A phenylalanine on a helix, with aliphatic and acidic side chains around it, marked the site addressed by a nanobody (VHH) designed against the acyl carrier protein AcpXL from Gammaproteobacteria. All structures and binding outcomes here were computed by a predictive model, not measured.

Target sequence: MTTLERLQALLVKHNQVTHGDLVPAASLEALGLDSMDTIDLLFNIEDEFNITVPRDQAPLKTLQDVVDYIDRLVSEQHVQPAIEERGP

Starting nanobody: QVQLQESGGGLVQAGGSLRLSCAASGTISGANIMGWYRQAPGKEREFVATINRRGLAKYADSVKGRFTISRDNAKNTVYLQMNSLKPEDTAVYYCAVEELEPGSFFNFRIYWGQGTQVTVSS

Folding the sequences together gives this model.
């Protein structure tokens, strides 16, 4: 499955969103996730892709932005698959 | 603005158990993650476990199956039950509260406790 397909599955499974709304250009703001849903999604993404998402502010606006960010983190972190630090 | 008070550290023999607690006081938004990190002498601080307000937990591979994180939202308190302790678990354990910045996607402010020493002897 592609990164987009895996992310779509997480959103449908764990949030009150319709699969048809999850196109790449979809605005993250328009998905209606509250702050707790956003934190839950973070944990689900980290588990699904076996990555650690930095707690820095990211300029993410669309679903495709999240896909691209996940792909970058996977590329960076799976060189050493036992990534266990979250910073500070 | 947020203060963290850790407790429960100490000296224990290998195979033993300890339970760490960390109470957060002050003003904390409801959008937070609580967690535990540790730092052994001469090493970088490393992730141990985190838990969100809905009870979803994440663990470092080195502690899966031995450590359990939990939280009491009414008390703003996070716990780490540490079982089957090994000398390699010896470290200062730090409590963390990670508060999601309003309107952001994955940007957090992090508050740290002062740390509590855990020493596991053979």
């Amino acid at each position: 499955m592609t990164t987009l397909e895996r992310l779509q599955a997480l959103l449908v499974k764990h949030n009150q969103v319709t699969h048809g709304d999850l196109v790449p250009a979809a605005s993250l703001e328009a998905l209606g996730l509250d702050s707790m849903d956003t934190i839950d999604l973070l944990f689900n993404i980290e588990d699904e892709f076996n990555i650690t998402v930095p707690r820095d502010q990211a300029p993410l606006k669309t679903l495709q932005d999240v896909v691209d960010y996940i792909d970058r983190l996977v590329s960076e972190q799976h060189v050493q698959p036992a990534i266990e630090e979250r910073g500070p | 603005q947020v203060q963290l008070q850790e407790s429960g550290g100490g000296l224990v023999q290998a195979g033993g158990s300890l339970r760490l607690s960390c109470a957060a006081s002050g003003t904390i938004s409801g959008a937070n993650i609580m967690g535990w990190y540790r730092q052994a002498p001469g090493k970088e601080r490393e992730f141990v476990a985190t838990i969100n307000r809905r009870g979803l937990a994440k663990y470092a591979d080195s502690v899966k199956g031995r450590f359990t994180i939990s939280r009491d939202n009414a008390k703003n308190t996070v716990y780490l039950q540490m079982n089957s302790l090994k000398p390699e678990d010896t470290a200062v354990y730090y409590c963390a509260v990670e508060e999601l910045e309003p309107g952001s996607f994955f940007n957090f402010r992090i508050y740290w406790g002062q740390g509590t020493q855990v020493t596991v002897s053979s």

Residues are numbered sequentially along each chain, not by an antibody scheme. Every mutation was made in the template, the best nanobody up to that point.

## Mutant 1: N32W and K58Y

In CDR1, Asn32 only grazed target Ile39, while Lys58 in CDR2 lay against target Glu46. Together, N32W and K58Y were predicted to be severely damaging. No reliable complex emerged, so contacts could not explain the loss.

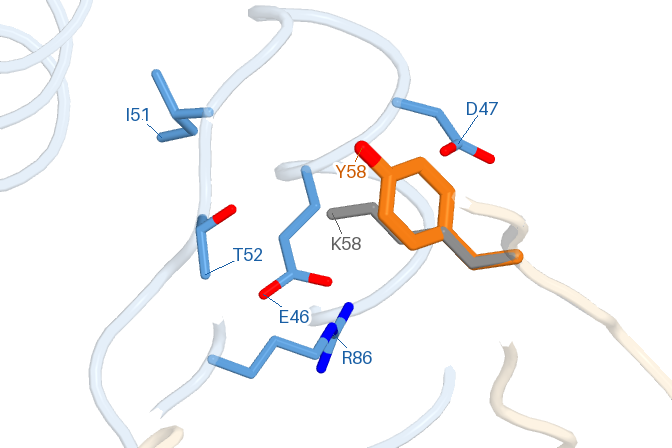
K58Y overlaid on the template's pose, with the old side chain gray, the new one orange, and target residues including Glu46, Ile51 and Thr52 blue. The close-ups each come from a single predicted structure, whose polar contacts are dashed; only those that persist from model to model count as bonds in the text.

## Mutant 2: R53F and F108M

R53F replaced a CDR2 arginine touching target Met36. F108M replaced a CDR3 ring resting on target Ile39, Leu42 and Arg55, at a position that also shared a backbone hydrogen bond with Arg55. The mutant was a poorer predicted binder. Its placement was too uncertain to interpret.

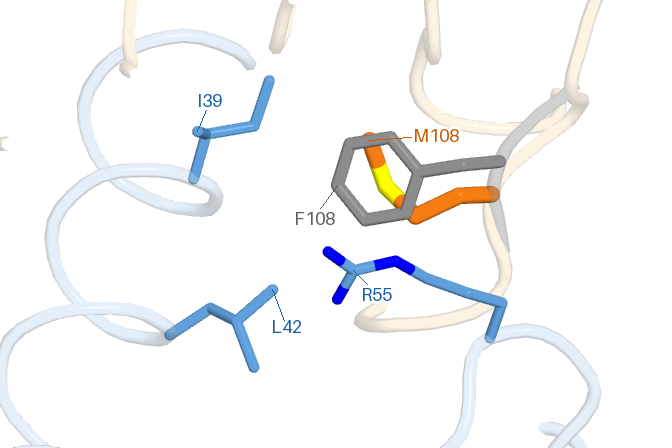
F108M beside target Ile39, Leu42 and Arg55.

## Mutant 3: A31L and F108Y

A31L enlarged a CDR1 alanine lying against target Ser35, and F108Y added a hydroxyl to the ring on target Ile39, Leu42 and Arg55. This pair was far inferior by the score. Crowding or a buried hydroxyl might have been responsible, but there was no trustworthy pose to check.

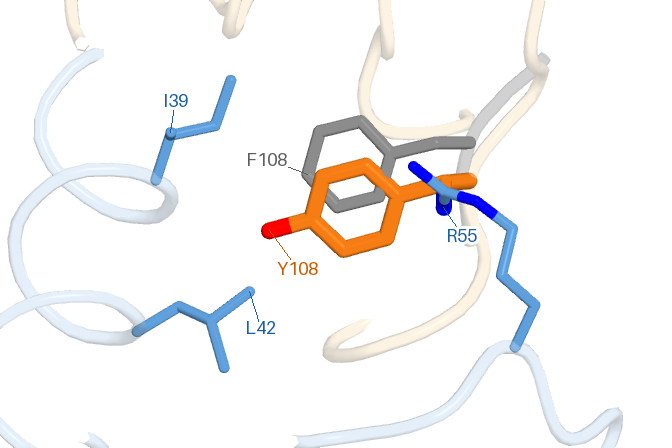
F108Y beside target Ile39, Leu42 and Arg55.

## Mutant 4: T50Y and F106V

Thr50 in CDR2 brushed target Phe43, and Phe106 in CDR3 contacted target Thr38, Leu42 and Ile45. T50Y with F106V was predicted to be tolerated, without gain, and was not kept. Tyr50 reached target Phe43 and Arg55 and hydrogen-bonded to Glu46, while Val106 shifted to target Val53, Ala58, Leu60 and Tyr69. New contacts may have offset lost ones.

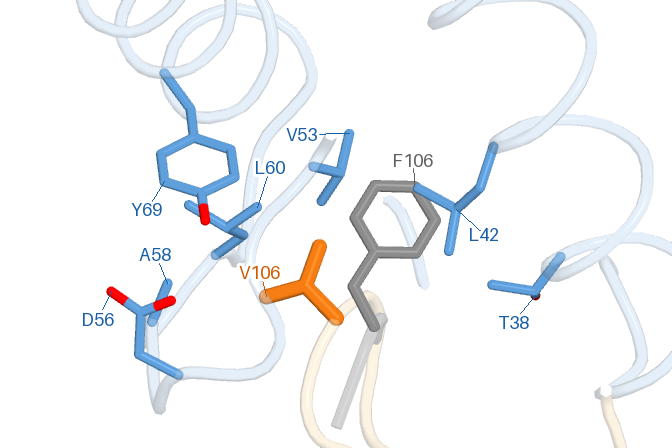
F106V among target residues including Thr38, Leu42, Val53 and Leu60.

## Mutant 5: N52S and N107D

N52S shortened a CDR2 residue that hydrogen-bonded to target Asp40 and touched Phe43. N107D placed a charge on a CDR3 residue adjoining target Gln57. The mutant was predicted to bind far more tightly and became the template. Both positions kept their contacts, and nanobody Lys58 gained a hydrogen bond to target Thr52. These modest changes hardly explained so large a gain, and neither mutation could be credited alone.

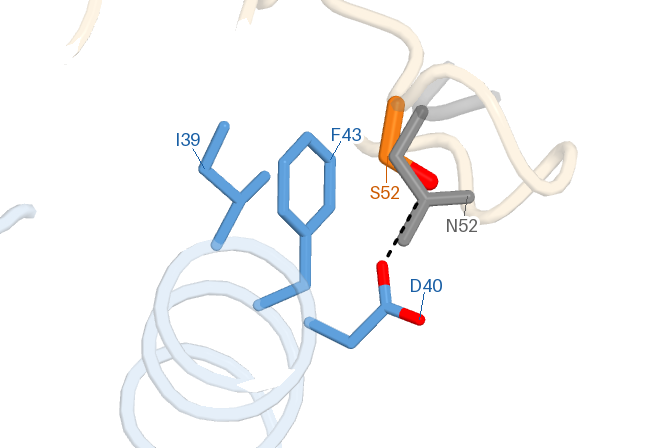
N52S beside target Ile39, Asp40 and Phe43.

## Mutant 6: R53T and R54K

Both CDR2 arginines touched target Met36, and Arg54 formed salt bridges with target Asp37 and Asp40. R53T with R54K was predicted to be harmful. The Met36 contacts survived, but Lys54 bridged only Asp37, and nanobody Lys58 lost its hydrogen bonds to target Ile51 and Thr52. Arginine's broad guanidinium group probably spanned two carboxylates better than lysine's amine.

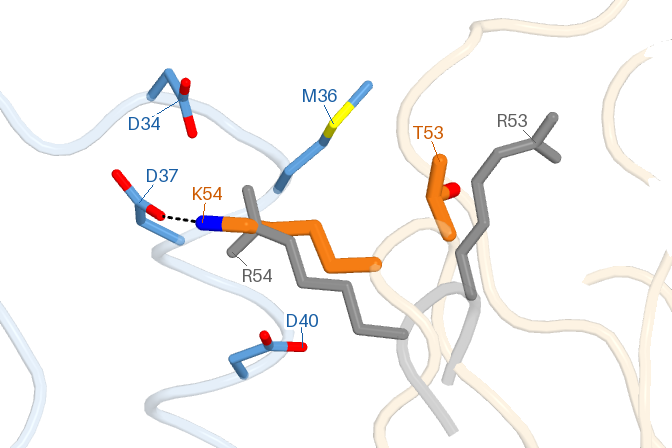
R54K and R53T near target Met36, Asp37 and Asp40.

## Mutant 7: R54W and L56H

R54W removed the arginine paired with target Asp37 and Asp40, while L56H replaced a CDR2 leucine lying across target Asp40 and Phe43. Predicted binding was much weaker. Trp54 retained packing but made no salt bridges. His56 exchanged its Asp40 contact for a hydrogen bond to target Asp47, and nanobody Ser52 lost its bond to Asp40. Removing positive charge from this acidic patch probably contributed.

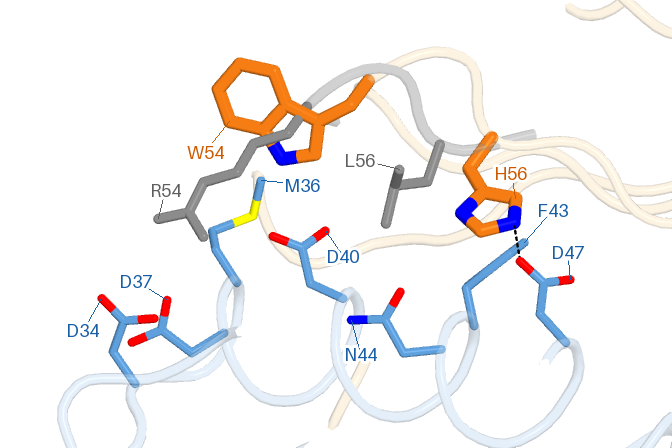
R54W and L56H with target residues including Asp37, Asp40, Phe43 and Asp47.

## Mutant 8: L56M and F105E

L56M altered the leucine on target Asp40 and Phe43. F105E replaced a CDR3 ring nestled among target Leu28, Leu33, Thr38, Leu41, Leu60 and Val66. The result was inferior by the score. Met56 preserved the leucine's contacts, whereas Glu105 scarcely engaged the pocket, suggesting that a carboxylate was ill suited to its hydrophobic lining.

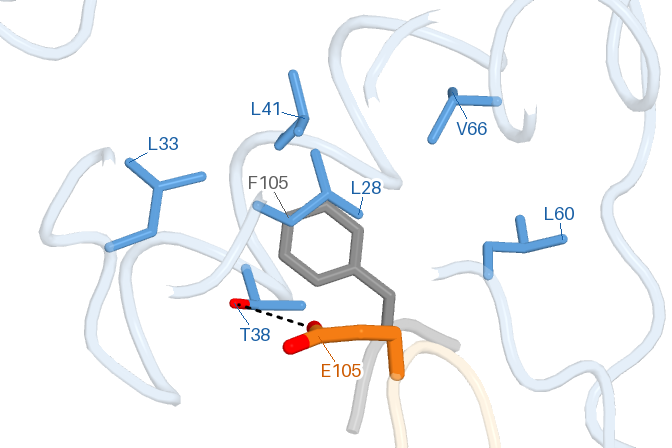
F105E among target residues including Leu28, Leu41, Leu60 and Val66.

## Mutant 9: L56G

L56G alone deleted the side chain covering target Asp40 and Phe43. It was predicted to be damaging. Gly56 hardly reached Phe43, and nanobody Ser52 and Lys58 lost their hydrogen bonds to the target, although CDR3 gained bonds to the target backbone. The leucine's bulk probably helped seat CDR2 on the helix.

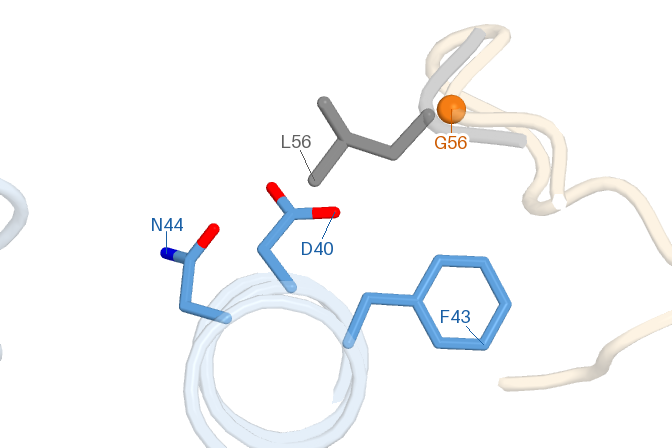
L56G beside target Asp40, Phe43 and Asn44.

## Mutant 10: E98N and F106I

In CDR3, Glu98 formed a salt bridge with target Arg55, and Phe106 touched target Leu42, Ile45 and Val53. E98N with F106I gave a much poorer predicted binder. Asn98 still touched Arg55 without pairing with its charge, and Ile106 moved toward target Ala58, Leu60 and Tyr69. A similar shift had been tolerated in mutant 4, making the lost salt bridge the likelier cause, though neither mutation was isolated.

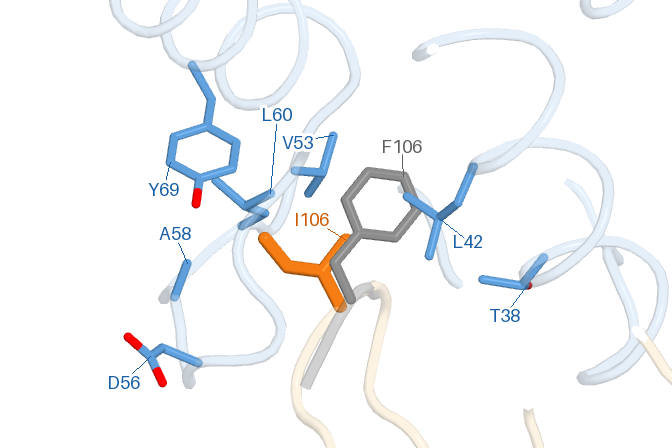
F106I among target residues including Leu42, Val53, Leu60 and Tyr69.

## Mutant 11: L100K

L100K introduced a charge where a CDR3 leucine met target Ser35, Thr38 and Ile39. It was predicted to be harmless but no improvement, so the template stayed. Lys100 retained the Ser35 and Thr38 contacts, its methylene groups perhaps standing in for leucine.

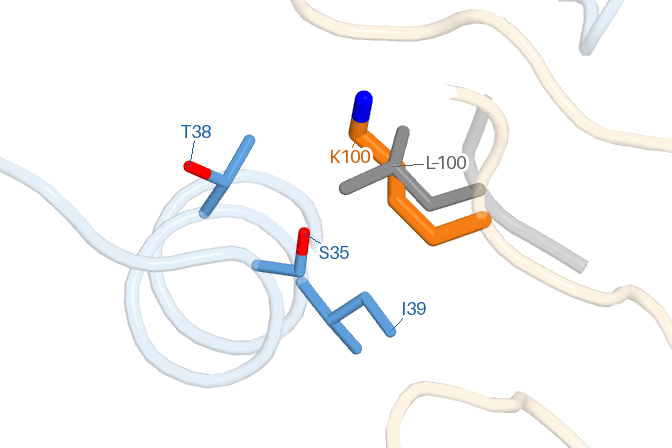
L100K beside target Ser35, Thr38 and Ile39.

## Mutant 12: F105D and F108Y

F105D replaced the ring in the target's leucine-rich pocket, and F108Y modified the ring on target Ile39, Leu42 and Arg55. The combination was predicted to be very harmful. No dependable pose was found. The loss echoed mutants 3 and 8, consistent with a preference for nonpolar rings, but could not be assigned to either position.

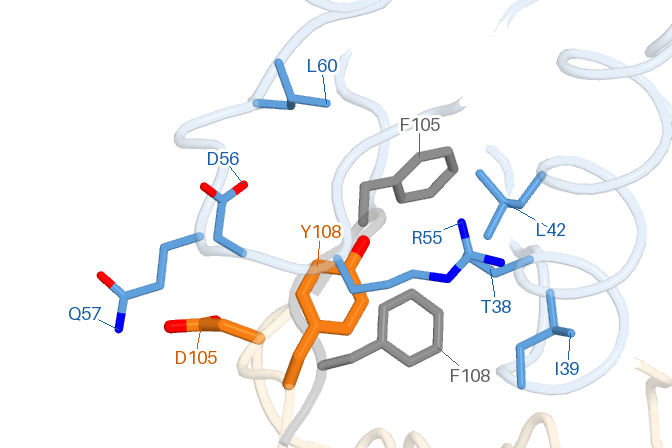
F105D and F108Y overlaid on the template's pose, near target Thr38, Ile39, Leu42, Arg55 and Leu60.

## Mutant 13: L56R and D107E

L56R put a charge in place of the leucine on target Asp40 and Phe43, and D107E lengthened the acid beside target Gln57. This mutant was predicted to bind more weakly. Arg56 left Asp40, hydrogen-bonding to target Asn44 and forming a salt bridge with Asp47, while Glu107 only skimmed Gln57. The new polar bonds apparently did not repay the lost fit.

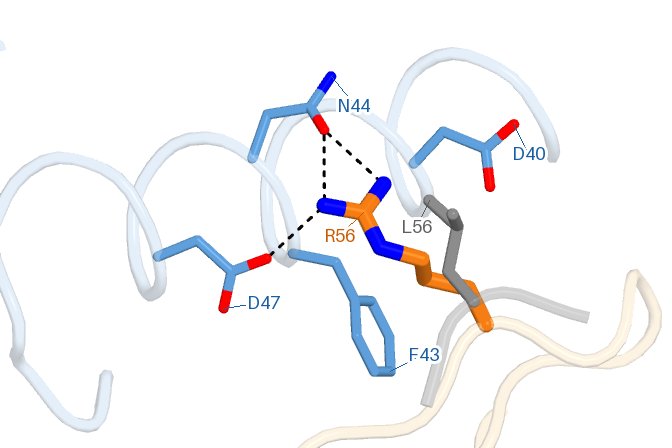
L56R with target Asp40, Phe43, Asn44 and Asp47.

## Mutant 14: L100K and S104T

L100K again replaced the leucine on target Ser35, Thr38 and Ile39, now alongside S104T, at a CDR3 serine that grazed Thr38. The pair was predicted to be advantageous and was carried forward. Lys100 touched Ser35 and Ile39, and Thr104 remained peripheral. Nanobody Asp107 gained a hydrogen bond to the backbone of target Ala58, while Phe105 traded target Leu33, Thr38 and Leu41 for Thr62. Since L100K alone had been neutral, threonine probably adjusted the loop, by itself or together with the lysine.

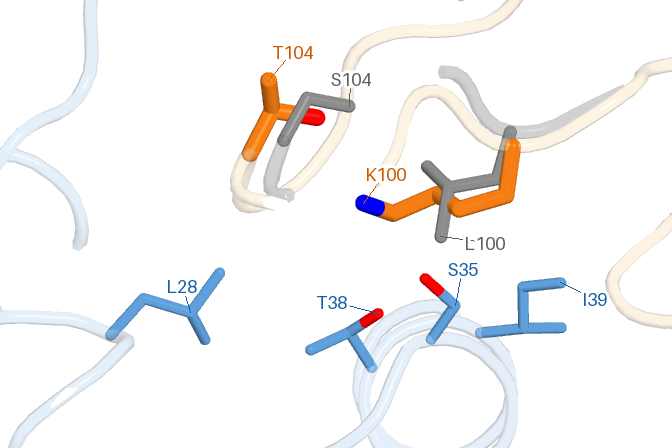
L100K and S104T near target Leu28, Ser35, Thr38 and Ile39.

## Mutant 15: R53L and D107S

Nanobody Arg53 rested on target Met36, and Asp107 engaged target Gln57 and the Ala58 backbone. R53L with D107S was inferior by the score. Leu53 still touched Met36, but Ser107 lost the hydrogen bond and most of the Gln57 contact. With mutant 13, this hinted that aspartate's length suited position 107, although losing Arg53 may also have mattered.

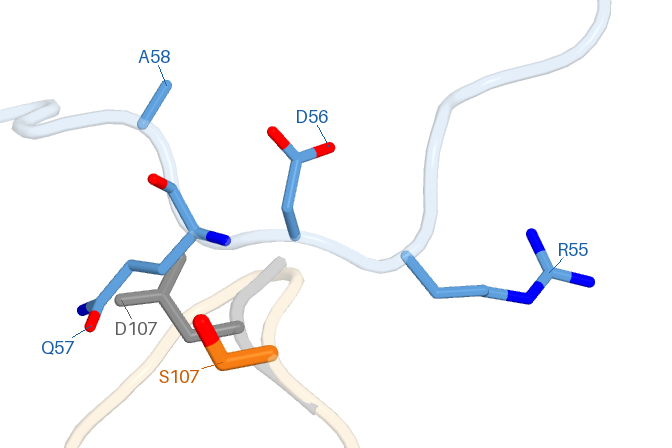
D107S beside target Arg55, Asp56, Gln57 and Ala58.

## Mutant 16: K58H

K58H replaced a lysine that touched target Phe43, formed a salt bridge with Glu46, and hydrogen-bonded to Thr52 and the Ile51 backbone. The mutation was predicted to be helpful and was kept. His58 preserved both hydrogen bonds and packed against target Thr52, as did nanobody framework Phe47. A compact polar ring may have fitted snugly enough to outweigh losing both the salt bridge and the bond from nanobody Ser52 to target Asp40. The larger tyrosine of mutant 1 had come with N32W and offered no clean comparison.

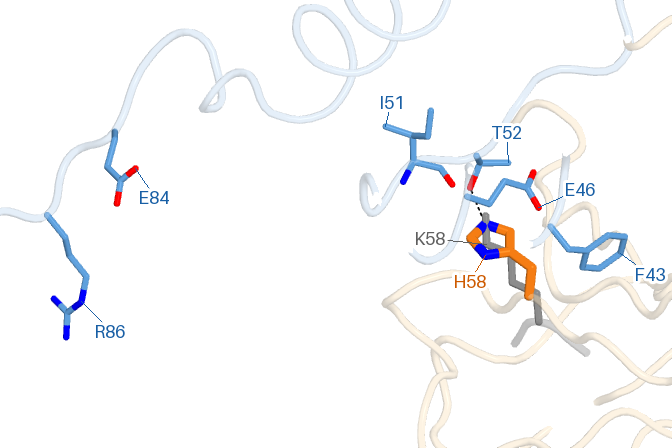
K58H with target residues including Phe43, Glu46, Ile51 and Thr52.

## The resulting design

Mutant 16 was the best design overall. It carried N52S, K58H, L100K, S104T and N107D and was a far better predicted binder than the starting nanobody, with a confidently modelled interface.

Final nanobody: QVQLQESGGGLVQAGGSLRLSCAASGTISGANIMGWYRQAPGKEREFVATISRRGLAHYADSVKGRFTISRDNAKNTVYLQMNSLKPEDTAVYYCAVEEKEPGTFFDFRIYWGQGTQVTVSS

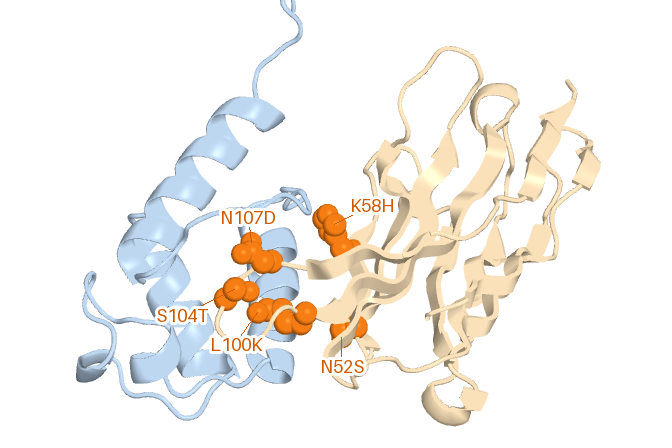
The final complex, with the target pale blue, the nanobody pale orange, and side chains differing from the start as orange spheres.

The predictions favored a hydrophobic center bordered by matched charges. Nanobody Phe105 occupied the pocket around target Leu28, Leu60 and Val66, nanobody Phe106 and Phe108 covered target Leu42, and nanobody Ile33 and Leu56 lay against target Phe43. At the edges, they favored arginine at binder position 54 for target Asp37 and Asp40, glutamate at 98 for target Arg55, and histidine at 58 for target Ile51 and Thr52. The binder's Ser52 with Asp107, and Lys100 with Thr104, were favored as pairs.

The predictions argued against stripping the side chain from binder position 56. Less directly, because the evidence came from double mutants, they disfavored acids at 105, replacing Arg53 or Phe108, and giving up the salt bridges at 54 and 98. Extra polar bonds at the expense of close packing brought no predicted benefit.